Side-chain replacements in a minibinder against the Streptomyces mini-circle protein

The site on the Streptomyces mini-circle protein poses a problem of mixed chemistry. Tryptophans, leucines and prolines, many of them on loops, lie alongside histidines and charged residues, so a binder has to cover greasy surface while accommodating polar groups that would otherwise face water. All structures and binding effects described here are computed predictions, and none is an experimental measurement.

Target sequence: MVTSPENRGSRLSGERGELLHALAEQRELLLIPVRGITDAQAAQRTTVSELTLGGIVKHLARGERVWAQIMLKGDGELPDGMLDLEQYRMTDGDTLAGLLEEYAAGARATEEAVAALPGLDRSVPLPRTPWSPPETVHWSARRILLHLIRETAQHAGHADIVREALDGANSTAQR

Starting design, a 74-residue minibinder: GALELVVEVFHKLRDNPGMTNAEMKEALEEAKAEIREVAASGEEGITEEELEELLRYAEVISAAFLYKHPPLQA

Folding the sequences together gives this model.
């Protein structure tokens, strides 16, 4: 008895596929404002904000890896580097190309983690910090994906403005 | 104690959305000074290593607001 593969695949991949696609779209939008710039430009503050193009890529790359780990391990442990101050700016040894490679690797980790889960309703504890509320907060994998989508979309918007302030490039015109 | 001063940095930045970046940086330096003062008093037995960790936590909180990435457990 062979059932149609699309029936089984559609049910198992429907919501996951849509959320991963939405996230992938935000990653694509993020990458536009960083096209064709040098490492020096990527490290430059161009507005009154502390944000830089390279720092945004670095932070988002870290977030992809960290949240994939939180989702898969489910143990409440604080992932390495989640609280590193250096995640927000390019430091010695960073190149934009290297950070983009880390971002791509993080994106693959997210997709692999989501594929490995029994479902998006799996709930995991968030890591605790001194400023956490008394009760440990739990998020589903669905909530983690929504968080990644929001973080990526918001910082893609920041990157558009940081890039425009750098050299006038209009990221929207490149859609 | 000193840990409460770290938590107070989080609440101050969260509860005062009109603060400028300069005001946030000033609030961080004031909090770090208070944390150092509590550590120097000796009353809590804070080691030098623990002091550096507390100061770093205060910096992490400030960075979350300065780099426009919402704190996870607000």
């Amino acid at each position: 008895m062979v059932t149609s593969p699309e029936n089984r695949g559609s049910r198992l991949s429907g919501e996951r596929g849509e959320l991963l696609h939405a996230l992938a779209e935000q990653r694509e939008l993020l990458l536009i404002p960083v096209r064709g710039i040098t490492d020096a430009q990527a490290a430059q503050r161009t507005t009154v904000s502390e944000l830089t193009l390279g720092g945004i890529v670095k932070h988002l790359a870290r977030g992809e890896r960290v949240w994939a780990q939180i989702m898969l391990k489910g143990d409440g442990e604080l992932p390495d580097g989640m609280l590193d101050l250096e995640q927000y700016r390019m430091t010695d040894g960073d190149t934009l190309a290297g950070l983009l490679e880390e971002y791509a690797a993080g994106a693959r980790a997210t997709e692999e983690a989501v594929a490995a889960l029994p479902g998006l309703d799996r709930s995991v504890p968030l890591p605790r910090t001194p400023w956490s509320p008394p009760e440990t907060v739990h998020w589903s994998a669905r909530r983690i994906l929504l968080h990644l989508i929001r973080e990526t979309a918001q910082h893609a918007g920041h990157a558009d403005i940081v890039r425009e302030a750098l050299d006038g490039a209009n990221s929207t015109a490149q859609r | 104690g000193a840990l409460e001063l770290v938590v107070e940095v989080f609440h101050k930045l969260r509860d005062n959305p009109g603060m400028t970046n300069a005001e946030m940086k000033e609030a961080l330096e004031e909090a770090k000074a208070e944390i150092r003062e509590v550590a120097a008093s000796g009353e809590e037995g804070i080691t030098e290593e623990e002091l550096e960790e507390l100061l770093r936590y205060a910096e992490v909180i400030s960075a979350a607001f300065l780099y426009k990435h919402p704190p996870l457990q607000a």

The binder meets the target mainly through helix 3 and the loop that follows it. Each trial makes one replacement in the incumbent, the best design so far.

1. Q73I changes a residue in the binder's closing loop, where glutamine hydrogen-bonds to target S132 and the backbone of target P127. The thing to know about Q73I is that it leaves the predicted interaction essentially alone. Isoleucine still rests against S132 but makes neither hydrogen bond, which suggests that these bonds offer little advantage over bonds to water. Q73 stays.

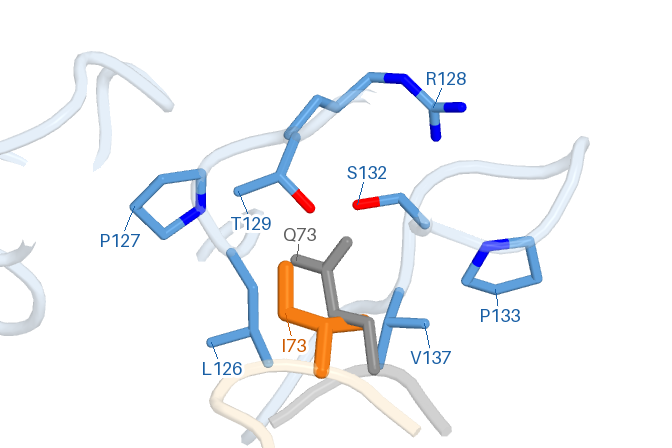
Q73I, with the old side chain in gray, the new one in orange, and target residues including P127 and S132 in blue. These views use one predicted model apiece and draw its polar contacts as dashes; only those that persist from model to model count as bonds in the text.

2. V60F enlarges a helix 3 valine that touches target L83, L85 and W131. Once it is made, the binder is expected to grip about as tightly as the incumbent does. The ring keeps L83 and W131 and exchanges L85 for target Y88, apparently an even trade of hydrophobic surface. V60 stays.

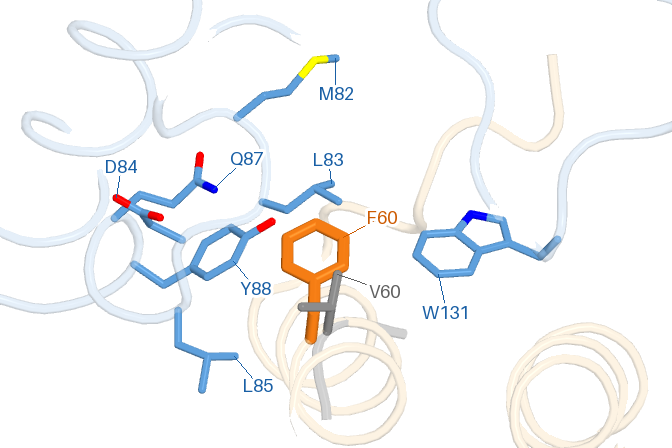
V60F with target L83, L85, Y88 and W131.

3. Y67L replaces a helix 3 tyrosine lying against target E50, L51 and Y88. Relative to the incumbent, predicted binding deteriorates. Leucine reaches the same partners, but binder V60 loses target W131, and binder K25 sits near the like charge of target R45. The broad tyrosine ring may seat the helix better than a smaller, branched side chain can. Y67 is retained.

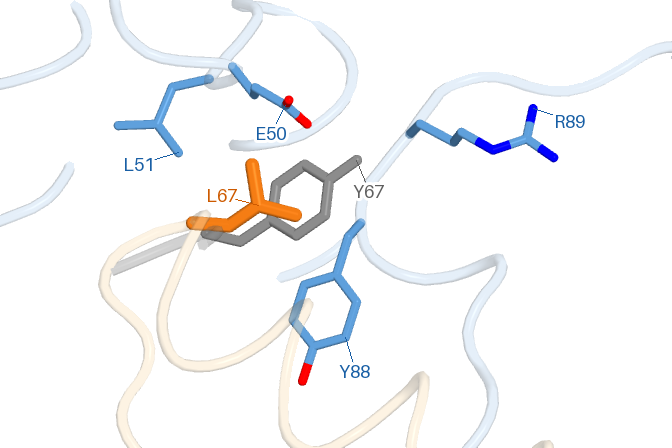
Y67L with target E50, L51, Y88 and R89.

4. L72F puts a ring in place of a loop leucine that contacts target W67. Under L72F, computed affinity holds steady. Phenylalanine adds target M82 and L126, and binder R56 gains a hydrogen bond to the backbone of target L83. The contacts do not explain why these additions bring no benefit. L72 stays.

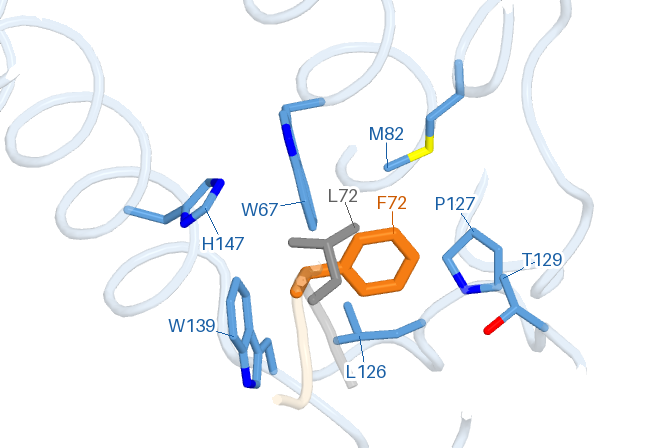
L72F with target W67, M82, L126 and W139.

5. K68N shortens and neutralizes a loop lysine that rests on target L51 and H158. Set against the incumbent, the variant is indistinguishable in modelled binding. Asparagine gives up both partners and only grazes target H155, so the lysine's charge and packing seem to contribute little. K68 stays.

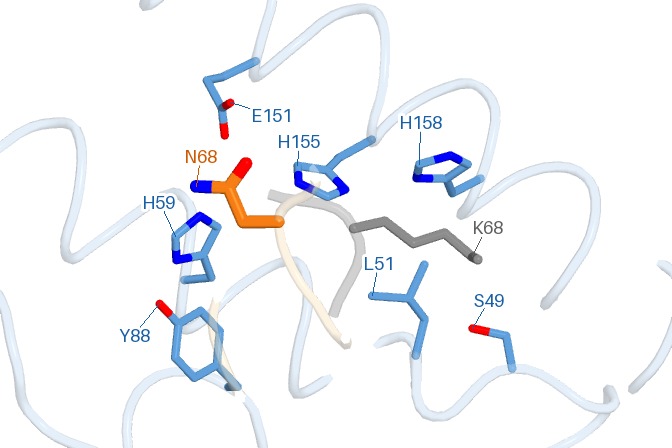
K68N with target L51, H155 and H158.

6. A63F adds bulk at a helix 3 alanine that touches target Y88. Predicted binding after A63F is about the same. Phenylalanine reaches target L85 as well as Y88. The position apparently has room for a ring, though perhaps too little enclosure to reward one. A63 is retained.

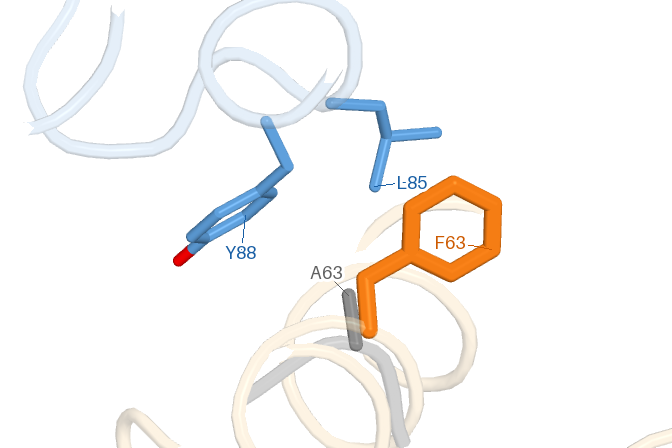
A63F with target L85 and Y88.

7. L66I moves the branch point of a helix 3 side chain that only brushes target E50. The replacement leaves the modelled interaction much as it is. Isoleucine makes fuller contact with E50, but a hydrocarbon offers a carboxylate no polar partner, which may be why the contact counts for little. L66 stays.

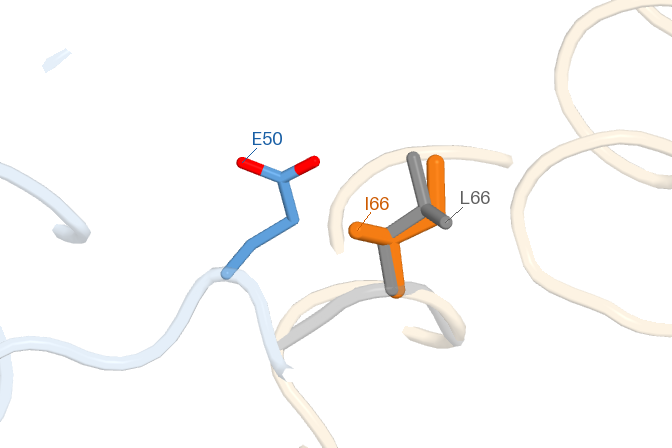
L66I with target E50.

8. L3T puts a small polar residue in helix 1, where leucine touches target P130. Once it is made, the binder is predicted to hold the target about as firmly as the incumbent does. Threonine has no lasting contact with the target, suggesting that this patch of packing is dispensable. L3 stays.

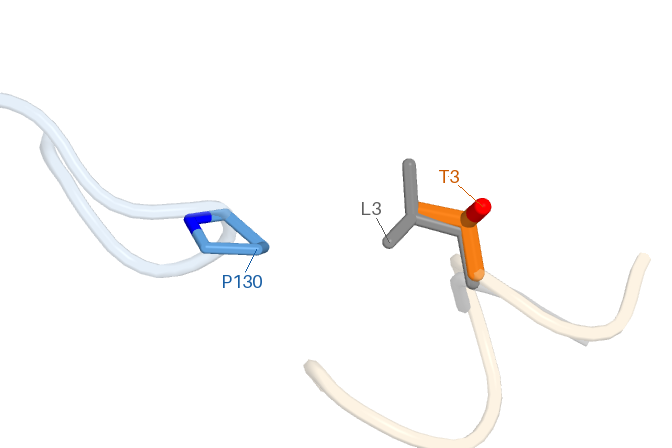
L3T with target P130.

9. L3Y replaces the same leucine, beside target P130, with an aromatic residue. Relative to the incumbent, computed binding persists unchanged. Tyrosine keeps the P130 contact, and binder V6 now meets target W131. Since leucine, threonine and tyrosine fare alike, position 3 is probably peripheral. L3 again stays.

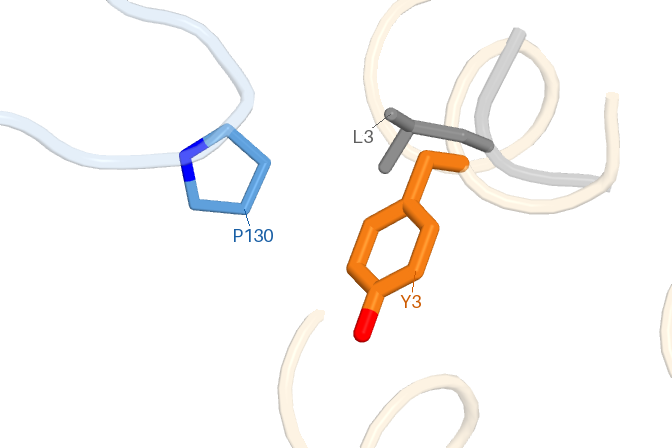
L3Y with target P130.

10. H69D introduces an acid in the loop, where histidine lies against target H59 and Y88. Under H69D, predicted affinity goes up. Aspartate keeps both neighbors and now hydrogen-bonds to each. A compact carboxylate is a good acceptor for a histidine NH and a tyrosine hydroxyl, and this plausibly outweighs repulsion from nearby target E151. The H69D design becomes the incumbent.

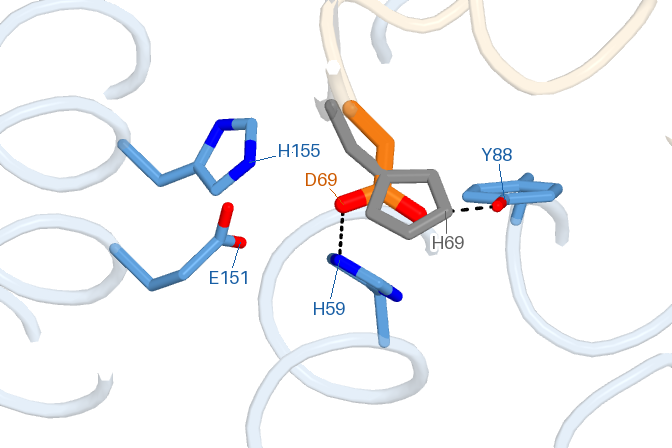
H69D with target H59, Y88, E151 and H155.

11. P71Y replaces a loop proline that has no consistent contact with the target. Set against the H69D incumbent, the variant shows superior predicted binding. Tyrosine settles among target W67, M82, L126 and W139, and burying a ring in this hydrophobic cluster is the likely source of the gain, though freeing the backbone from proline may also help. Nearby, binder K68 gains a backbone hydrogen bond to target H155, binder P70 meets target E151, and binder L72 meets target L83. Meanwhile, binder L3 and V7 leave target P130, and binder D69 loses its hydrogen bond to target H59. H69D+P71Y becomes the incumbent.

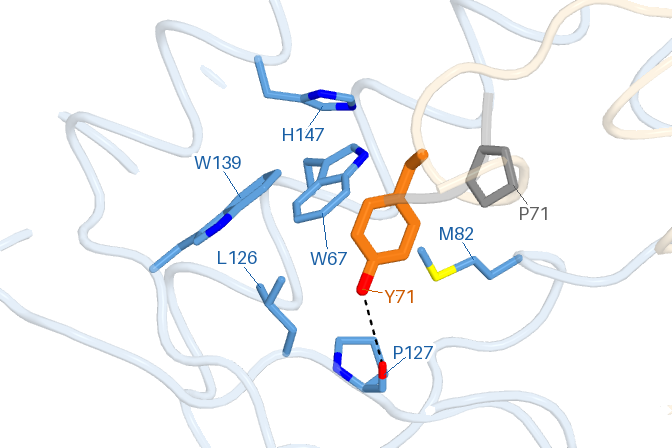
P71Y with target W67, M82, L126 and W139.

12. I61V trims a helix 3 isoleucine that leans on target W131. Modelled binding after I61V is about the same as the incumbent's. Valine still reaches W131, so the extra carbon of isoleucine appears unnecessary. I61 stays.

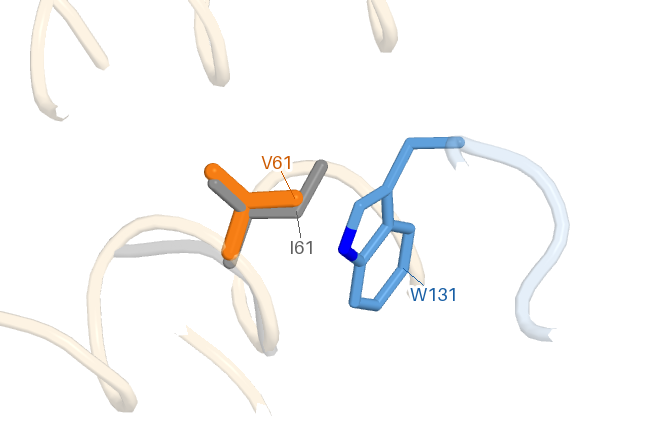
I61V with target W131.

13. Y71F removes the hydroxyl from the tyrosine lying among target W67, M82, L126 and W139. The point about Y71F is that it has no appreciable effect on the predicted interaction. Phenylalanine keeps all these partners, which implies that the ring does the work and the hydroxyl is optional. Y71 is retained.

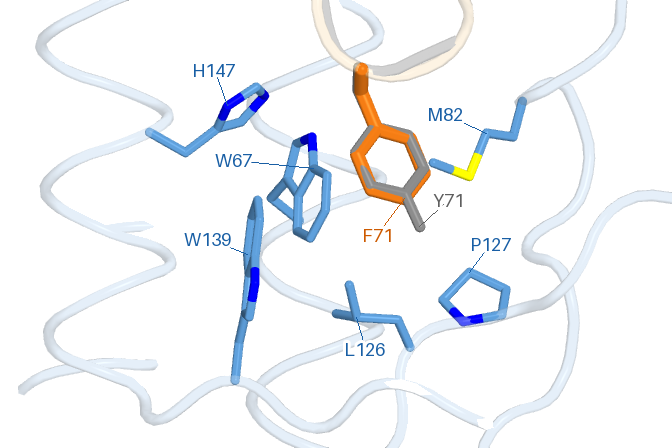
Y71F with target W67, M82, L126 and W139.

14. A74Q lengthens the binder's terminal alanine, which has no stable partner on the target. With it in place, the binder is expected to grip about as tightly as the incumbent. Glutamine merely skims target W139, and a polar side chain at the chain end probably remains mostly in water. A74 stays.

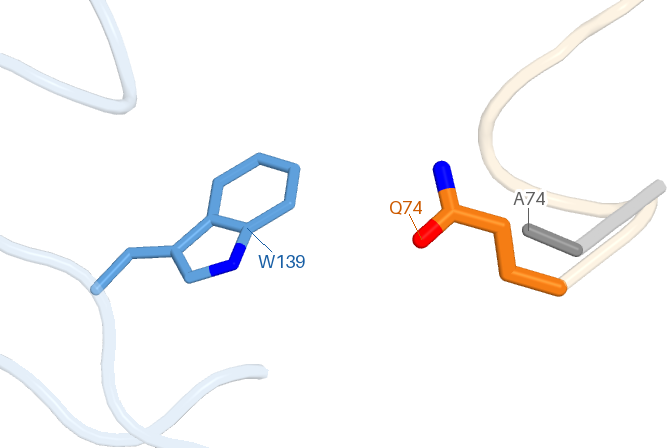
A74Q with target W139.

15. K68H replaces the lysine that touches target L51 and H158 and now has a backbone hydrogen bond to target H155. Relative to the incumbent, predicted binding is essentially unchanged. Histidine keeps only L51, while binder V6 picks up target W131. Together with K68N, this suggests that position 68 has no particular need for lysine. K68 stays.

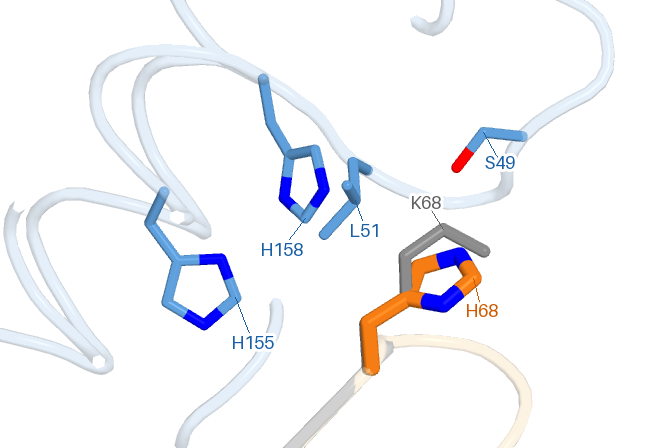
K68H with target S49, L51, H155 and H158.

16. A63D places a negative charge at the helix 3 alanine beside target Y88. Under A63D, computed affinity holds steady. Aspartate keeps Y88 and forms a salt bridge with target R89, and binder R56 comes against target L85. The ion pair may only repay the cost of shedding water, consistent with an open position where alanine, phenylalanine and aspartate all serve. A63 stays.

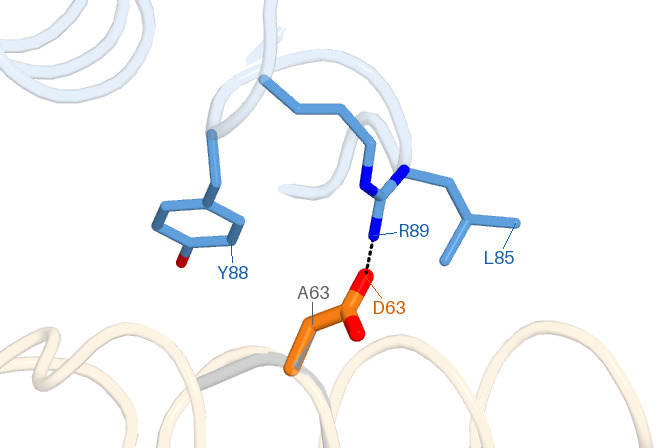
A63D with target L85, Y88 and R89.

The best design overall is H69D+P71Y. Its predicted binding is far better than that of the starting design, and its interface is modelled with confidence.

Final sequence: GALELVVEVFHKLRDNPGMTNAEMKEALEEAKAEIREVAASGEEGITEEELEELLRYAEVISAAFLYKDPYLQA

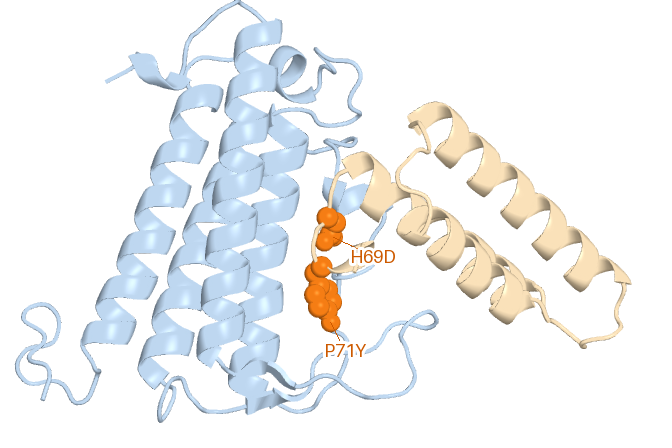
The final complex, with the target in pale blue, the binder in pale orange, and the side chains introduced by H69D+P71Y as orange spheres.

The predictions favor a binder whose closing loop answers both kinds of chemistry at this site. At position 71 they favor an aromatic ring, tyrosine or phenylalanine, set among target W67, M82, L126 and W139. At position 69 they favor aspartate over histidine, lying against target H59 and accepting a hydrogen bond from target Y88.

Helix 3 supplies the supporting surface. Binder Y67 covers target E50, L51 and Y88, and is best kept, since leucine there weakens predicted binding. Binder Y57, V60 and I61, with V7 and F10 from helix 1, gather around target W131. Positions 60 and 61 accept the hydrophobic alternatives tried, while the rest of that group is untested, as is the salt bridge from binder K25 to target E50.

Positions 3, 63, 66, 68, 72, 73 and 74 tolerate their replacements without benefit. The habit to avoid is treating every added contact as a gain: extra bulk at 63 or 72 and a salt bridge to target R89 all add to the modelled interface while leaving predicted binding where it is.